Fitting an antibody to a SUI1 domain

The site on this SUI1 domain-containing protein, from an unclassified Elusimicrobiota bacterium, poses a mixed chemical problem. Its helices present greasy methionine, leucine and isoleucine side chains among charged ones, while its loops offer histidines, an arginine and backbone groups. A binder must cover the nonpolar patches without stranding the polar atoms between them.

Target sequence: MVDTKDPDGGTHGTPRQPQPVRLAFQRGARGSGVTRLEGLVMHPTHKDLMLGKLKKQLGCGGALKNGTFEFQGDHRDKLGQIMHADGYRVKRIGG

Starting antibody Fv: VH: EVQLVESGGGLVQPGGSLRLSCAASGYTYTFLPMHWVRQAPGKGLEWVGYNIEGLGVTNYNEKFKGRFTISSDKSKNTAYLQMNSLRAEDTAVYYCSRELGMYGLEYWGQGTLVTVSS VL: DIQMTQSPSSLSASVGDRVTITCRASQAIGNYLAWYQQKPGKAPKLLIYSASSLETGVPSRFSGSGSGTDFTLTISSLQPEDFATYYCQEYEGLPYTFGQGTKVEIK

The predicted pose of the binder on its target:
């Protein structure tokens, strides 16, 4: 079957996201760490709403910094599952 | 393949109600909005509102708030527009449309015609 | 609410002409602007997003420019299939608003 559209570009039931969202754990000072979700292509207003929802689902603090989500603690597994279930390609980076 | 199919339009008397459906196939609703847009005969496009199912958020053009209700049923992959207290001015083709990020309204259904006439 | 004003309301042009449609926002909207084409009896079709980015599958004769409040859609060489009504739309903030449309007729 010939497909004239990129299957990863959101035209086949997935969000339009040219590159995978990037999921990383960044170790912080004093033994703490944050999970970062980087590169999501989404309207800033919707990112604000999504931040609120994800903080509740993960049971943690979080913030948006320059379009990147940060969540306190290591939530890579669950956040990866949430993003995959919503049709996003996810690439783990770093550690 | 993403497809959007509106249904539920028809002829209704002023003061009546209709529920429009937007059946989607090829994806699951969640963190991206499904919009409703209408177009009166011979007129331009008018944004009605959207629902973001995964965030539990619905936003309306204030012109319609109180008479129109936007909702969704994830299990049926379907969005709804409940229209109450219809007026002649609500006569229009109603479209559902899918936003896939910051790319504007990328997918559109074919529309369903609502005619409000005595 | 943001008002989107298109001009002209209609125009006629010959095949091969360069056509320019403008859209002005009542306040700054950055680059959160889209252009749509609508042919009679059909749903709108996205042409341009983010003010200047060409949607996949749209012919390269279409281009968009501008930021802030003043935006332009250009058709570099009008074709017979470009007979349509064109709408700009802002999506910077709620409610989302469309321009009133520009009808392009081919002579």
């Amino acid at each position: 079957m010939v497909d004239t559209k990129d299957p990863d570009g959101g035209t086949h039931g997935t969000p339009r996201q040219p590159q995978p969202v990037r999921l990383a754990f960044q170790r912080g000072a004093r033994g703490s760490g944050v999970t970062r979700l980087e590169g999501l292509v989404m309207h800033p207003t919707h990112k604000d709403l999504m931040l609120g929802k994800l903080k509740k689902q993960l049971g943690c603090g979080g913030a948006l910094k320059n379009g990147t989500f940060e969540f306190q603690g290591d939530h890579r597994d669950k956040l990866g599952q949430i993003m995959h279930a919503d049709g996003y390609r996810v690439k783990r980076i770093g550690g | 393949e993403v497809q959007l199919v509106e249904s539920g339009g028809g002829l209704v008397q002023p003061g009546g109600s209709l529920r429009l459906s937007c059946a989607a196939s090829g994806y699951t609703y969640t963190f991206l909005p499904m919009h409703w847009v209408r177009q009166a005969p011979g007129k331009g496009l008018e944004w009605v509102g959207y629902n973001i199912e995964g965030l539990g958020v619905t936003n309306y053009n204030e012109k319609f708030k109180g008479r129109f209700t936007i909702s969704s049923d994830k299990s049926k992959n379907t969005a709804y527009l409940q229209m109450n207290s219809l007026r002649a001015e609500d006569t229009a083709v109603y479209y559902c449309s899918r936003e896939l990020g910051m790319y504007g309204l990328e997918y559109w259904g074919q529309g369903t015609l609502v005619t409000v006439s005595s | 609410d943001i008002q989107m004003t298109q001009s002209p309301s209609s125009l006629s042009a010959s095949v091969g002409d360069r056509v320019t449609i403008t859209c002005r926002a009542s306040q700054a909207i950055g680059n959160y602007l889209a252009w749509y084409q609508q042919k009679p009896g059909k749903a709108p079709k996205l042409l341009i997003y983010s003010a200047s980015s060409l949607e996949t599958g749209v012919p390269s004769r279409f281009s968009g420019s501008g930021s802030g409040t003043d935006f332009t859609l250009t058709i570099s060489s009008l074709q017979p299939e470009d007979f349509a009504t064109y709408y700009c739309q802002e999506y910077e903030g709620l409610p989302y608003t469309f321009g009133q449309g520009t009808k392009v007729e081919i002579k």

All structures and binding changes here are computed by a model, not measured. Numbering runs sequentially along each chain rather than by an antibody scheme. Binder residues are marked heavy-chain or light-chain, and unmarked residues belong to the target. Each design is compared with the baseline, the best design so far.

Heavy-chain Thr30 hydrogen-bonds to Asp86, light-chain Glu55 forms a salt bridge with Arg16, and light-chain Tyr96 grazes His43 and His46. If we swap in heavy-chain T30V with light-chain E55A and Y96I, does the binder hold on any differently?

Prediction: Yes, its modelled hold is far weaker, and no reliable bound structure emerges. Valine and alanine cannot make the original polar bonds, a plausible cost, but no single change can be blamed.

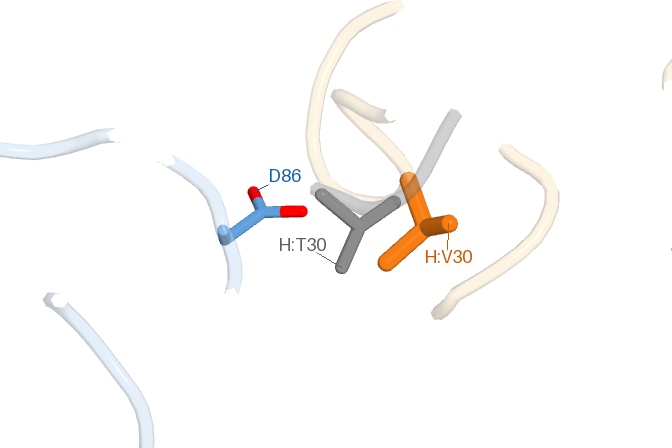
Heavy-chain T30V beside Asp86, with the old side chain gray, the new one orange and target residues blue. In every panel, a dashed line is a polar contact in that particular model; the text goes by what most predictions agree on, which may be fewer bonds.

Heavy-chain Glu99 only brushes His43 and His46. Does E99L reduce affinity?

Prediction: Yes, predicted affinity falls sharply, and the model cannot place the binder with confidence. Despite its slight contact, the carboxylate may suit these polar histidines or support its own loop in a way leucine cannot.

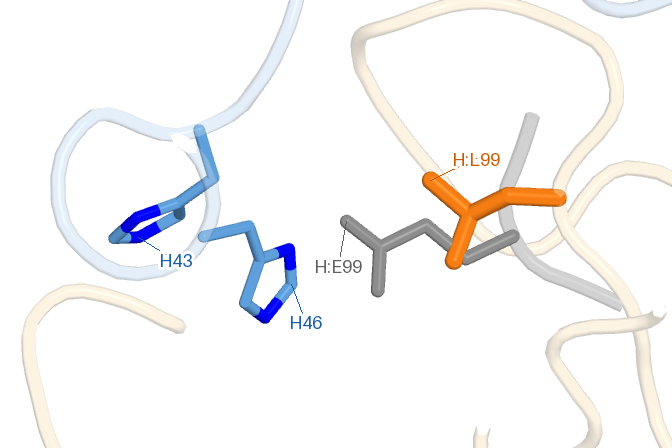
Heavy-chain E99L laid onto the baseline pose, with His43 and His46.

Heavy-chain Phe31 rests against Met50, Ile82 and Asp86, with a backbone hydrogen bond to the last. Heavy-chain Glu106 pairs with Arg16, and light-chain Tyr91 bonds through its backbone to His43. How would heavy-chain F31Y and E106L with light-chain Y91S change the interaction?

Prediction: They would be expected to weaken it. The new tyrosine bonds to Gln57 and meets Lys53, but gives up Ile82 and the backbone bond. The leucine loses the salt bridge, while the serine keeps the His43 bond. Either heavy-chain loss could contribute.

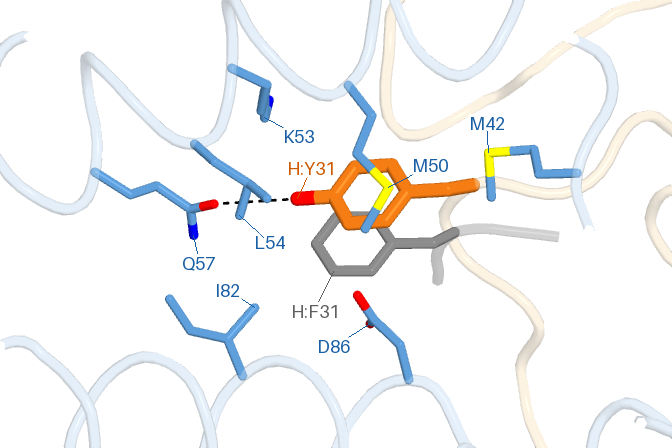
Heavy-chain F31Y among Met50, Lys53, Gln57, Ile82 and Asp86.

Heavy-chain Tyr27 lies against Gly13. Does binding rise after Y27H?

Prediction: Yes, computed binding rises, and this design becomes the baseline. The histidine has no lasting contact with the target, so the contacts do not explain the gain.

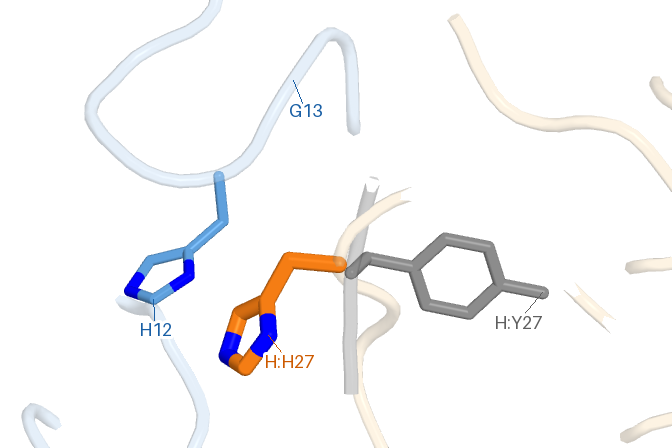
Heavy-chain Y27H near His12 and Gly13.

Heavy-chain Phe31 still sits against Met50, Ile82 and Asp86. Does F31Y alone leave affinity intact?

Prediction: No, predicted affinity drops. Tyrosine keeps those neighbours but loses the backbone bond to Asp86, and the binder shifts, taking heavy-chain Met102 off His43. The added hydroxyl probably fits poorly in this largely greasy spot between helices.

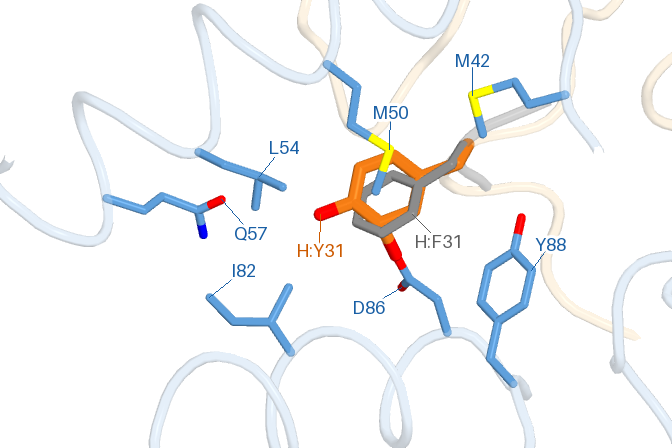
Heavy-chain F31Y with Met42, Met50, Ile82, Asp86 and Tyr88.

Heavy-chain Met102 covers Val41, Met42 and His43. If we swap in M102E, does the binder hold on any differently?

Prediction: Not really; the modelled hold is about the same, and the baseline stays. Glutamate keeps only the Met42 contact, suggesting that broad nonpolar coverage here is dispensable.

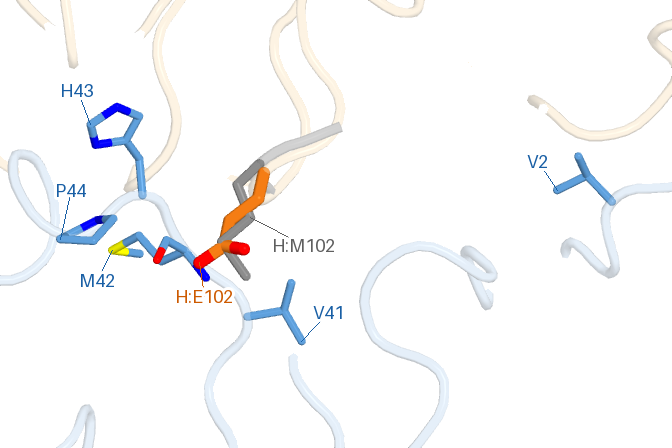
Heavy-chain M102E beside Val41, Met42, His43 and Pro44.

Light-chain Glu92 just reaches His43. Does E92K reduce affinity?

Prediction: No, predicted affinity seems steady, and the change is not kept. Lysine grazes His43 too. Such indifference to a charge reversal suggests a peripheral position.

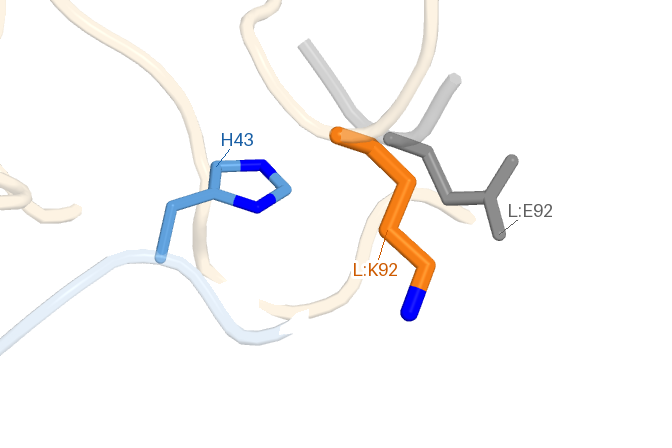
Light-chain E92K next to His43.

Light-chain Tyr49, a framework residue, leans on Arg16. How would Y49K change the interaction?

Prediction: It would be expected to weaken it greatly. Lysine finds no steady partner and the pose moves. Arg16 loses its salt bridges to heavy-chain Glu106 and light-chain Glu55 and its contact with heavy-chain Tyr103, though it gains heavy-chain Tyr29. Replacing an aromatic ring with a positive charge probably repels the arginine.

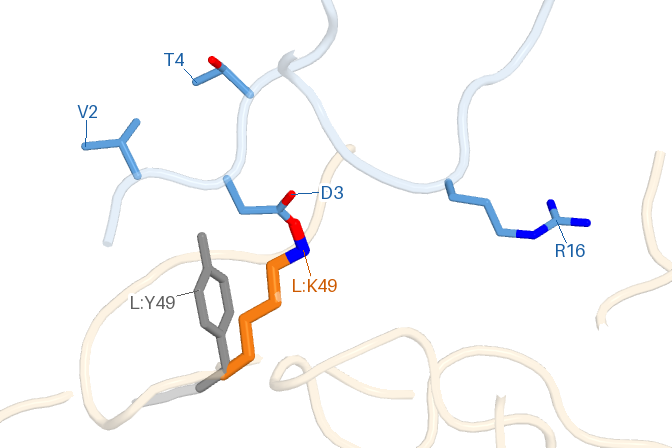
Light-chain Y49K with Arg16 and the target's Val2, Asp3 and Thr4.

Heavy-chain Glu99 lies at the edge of His43 and His46. Does binding rise after E99D?

Prediction: No, computed binding falls. Aspartate brushes only His46. It keeps the charge but is one carbon shorter, so, together with the leucine result, this suggests that both polarity and reach matter.

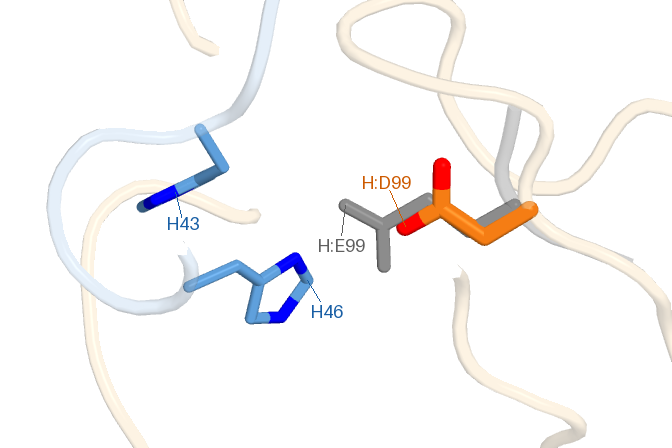
Heavy-chain E99D near His43 and His46.

Heavy-chain Thr28 has no steady partner, heavy-chain Leu100 presses on Arg16, and heavy-chain Met102 spans Val41, Met42 and His43. Do T28I, L100E and M102E together leave affinity intact?

Prediction: Predicted affinity actually increases, and all three enter the baseline. The isoleucine grazes Asp86, heavy-chain Glu100 has no stable contact, and heavy-chain Glu102 keeps Met42. The pose shifts so that heavy-chain His27 meets Gly87, heavy-chain Phe31 adds Met83, and heavy-chain Glu99 hydrogen-bonds to His46. This reseating may explain the gain. M102E alone makes little difference, and the other two are never separated.

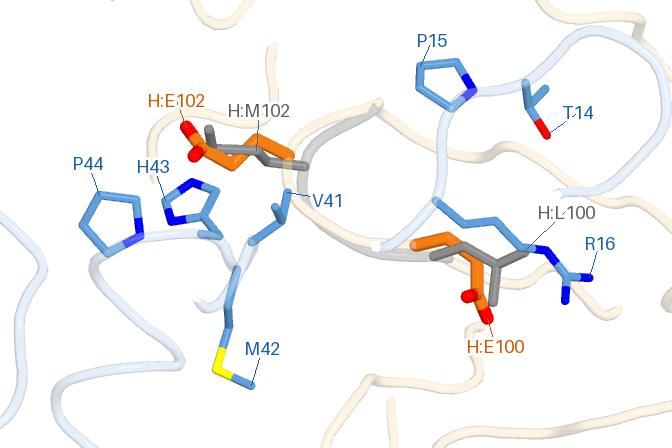
Heavy-chain L100E and M102E with Arg16, Val41, Met42 and His43.

Heavy-chain Leu32 nestles against Met42. If we swap in L32I, does the binder hold on any differently?

Prediction: Yes, it loses much of its modelled hold. Isoleucine still touches Met42, so the contacts give no explanation. Branching next to the backbone may crowd or distort the loop.

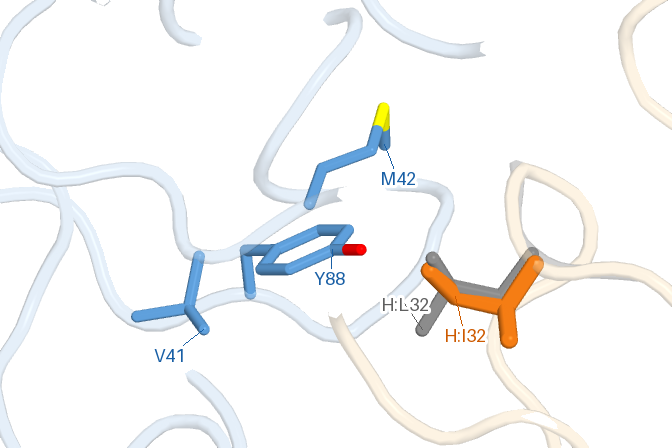
Heavy-chain L32I among Val41, Met42 and Tyr88.

Heavy-chain His27 touches Gly87, heavy-chain Phe31 engages Met50, Ile82, Met83 and Asp86, and light-chain Glu55 now has no steady partner. Do heavy-chain H27Y and F31Y with light-chain E55Q reduce affinity?

Prediction: Yes, predicted affinity decreases sharply. Neither heavy-chain Tyr27 nor the glutamine holds a contact. Heavy-chain Tyr31 picks up Lys53 but loses Ile82, Met83 and the backbone bond to Asp86. This agrees with the earlier single changes favoring histidine and phenylalanine, though the loss cannot be apportioned.

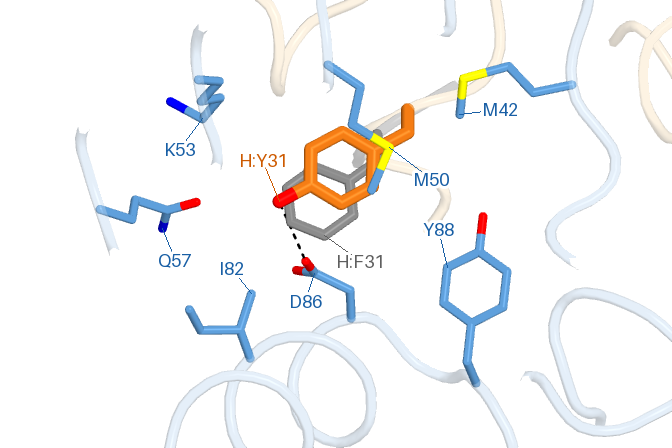
Heavy-chain F31Y with Met50, Lys53, Ile82 and Asp86.

Heavy-chain Pro33 and Ile52 both sit against His46, while light-chain Tyr96 skims His43 and His46. How would heavy-chain P33D and I52L with light-chain Y96F change the interaction?

Prediction: They would be expected to weaken it severely, leaving no dependable bound pose. All three alter the surroundings of His46, which may demand a close fit, but their separate effects are unknown.

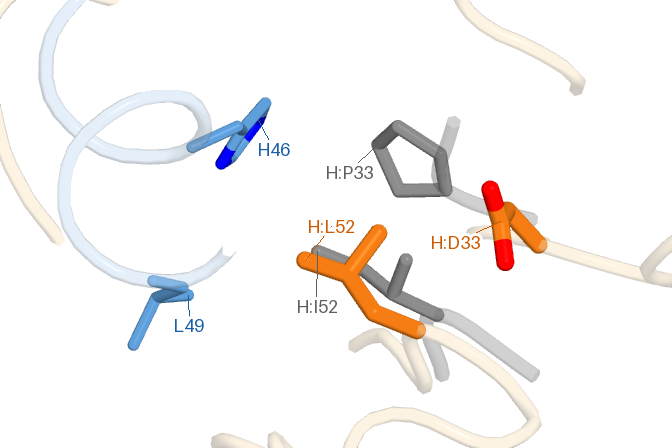
Heavy-chain P33D and I52L laid onto the baseline pose, with His46 and Leu49.

Heavy-chain Glu102 rests on Met42. Does binding rise after E102V?

Prediction: No, computed binding stays about flat, so glutamate remains. Valine lightly touches Val41, Met42 and His43. With methionine, glutamate and valine faring alike, this position seems permissive.

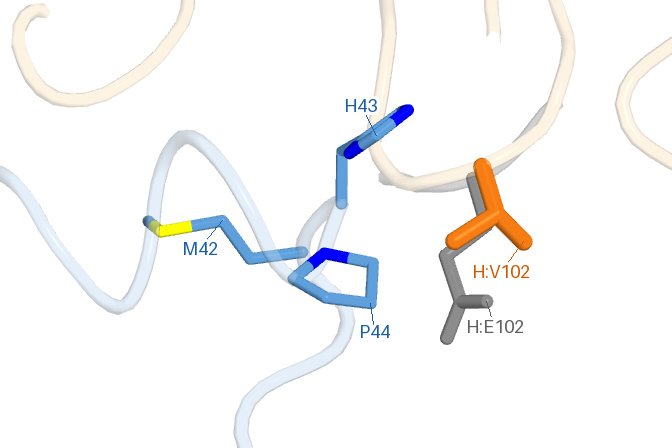
Heavy-chain E102V beside Met42, His43 and Pro44.

Heavy-chain Pro33 lies against His46. Does P33N alone leave affinity intact?

Prediction: No, predicted affinity drops steeply, and the model settles on no trustworthy complex. Proline probably supplies both a nonpolar surface for the histidine and a rigid loop backbone, which neither asparagine nor the earlier aspartate can match.

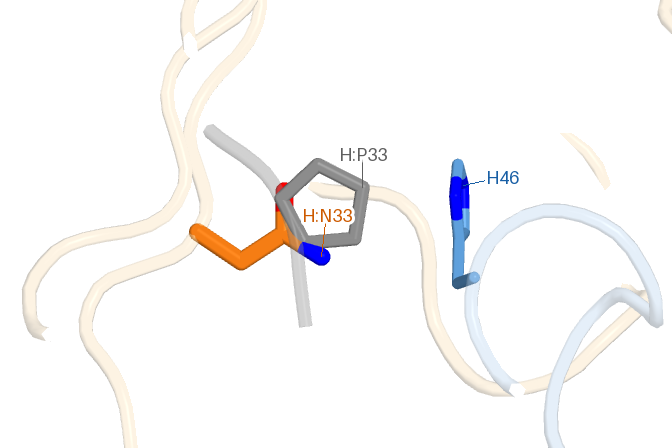
Heavy-chain P33N laid onto the baseline pose, with His46.

Heavy-chain Leu32 contacts Met42. If we swap in L32Q, does the binder hold on any differently?

Prediction: Yes, its modelled hold improves, and the change is kept. Glutamine retains Met42 and adds hydrogen bonds to Tyr88 and the backbone of Val41. Unbranched near the backbone and polar at its tip, it seems to satisfy groups that leucine and isoleucine cannot. Elsewhere, Arg16 gains a salt bridge with heavy-chain Glu100, a backbone bond from heavy-chain His27 and contact with heavy-chain Tyr29. Heavy-chain His27 leaves Gly87, and heavy-chain Glu99 loses its bond to His46.

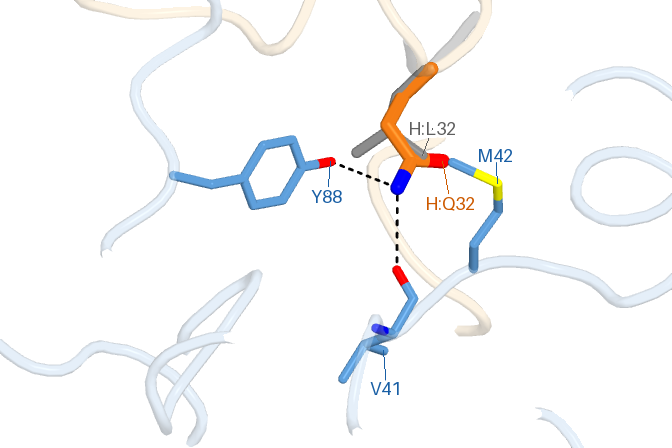
Heavy-chain L32Q among Val41, Met42 and Tyr88.

This last design is the best overall. It carries heavy-chain Y27H, T28I, L32Q, L100E and M102E, has a confidently modelled interface, and is predicted to bind far better than the start.

Final sequence: VH: EVQLVESGGGLVQPGGSLRLSCAASGHIYTFQPMHWVRQAPGKGLEWVGYNIEGLGVTNYNEKFKGRFTISSDKSKNTAYLQMNSLRAEDTAVYYCSREEGEYGLEYWGQGTLVTVSS VL: DIQMTQSPSSLSASVGDRVTITCRASQAIGNYLAWYQQKPGKAPKLLIYSASSLETGVPSRFSGSGSGTDFTLTISSLQPEDFATYYCQEYEGLPYTFGQGTKVEIK

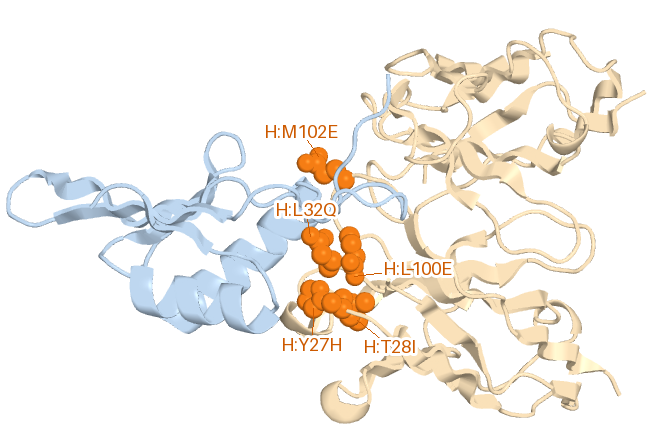
The final complex, with the target pale blue, the binder pale orange and side chains that differ from the start as orange spheres.

What does this target want from a binder? The predictions favor an interface built around the first heavy-chain loop. There, phenylalanine at 31 covers Met50, Ile82 and Met83, glutamine at 32 bonds to Val41 and Tyr88, and proline at 33 meets His46. Histidine is favored over tyrosine at heavy-chain 27, where it ends up bonding to Arg16 and Asp86. Heavy-chain Thr30 also bonds to Asp86, and heavy-chain Leu55 and Val57 cover Leu49, though none of these three is tested alone.

The models also favor full-length glutamate at heavy-chain 99 near the histidines, tyrosine at light-chain 49, and acidic and aromatic neighbours for Arg16, such as heavy-chain Glu100 and Tyr103. Heavy-chain 102 and light-chain 92 appear tolerant. The changes predicted to be best avoided are lysine at light-chain 49 and, in the heavy chain, tyrosine at 31, isoleucine at 32, a polar replacement for proline at 33, and a shorter or greasy side chain at 99.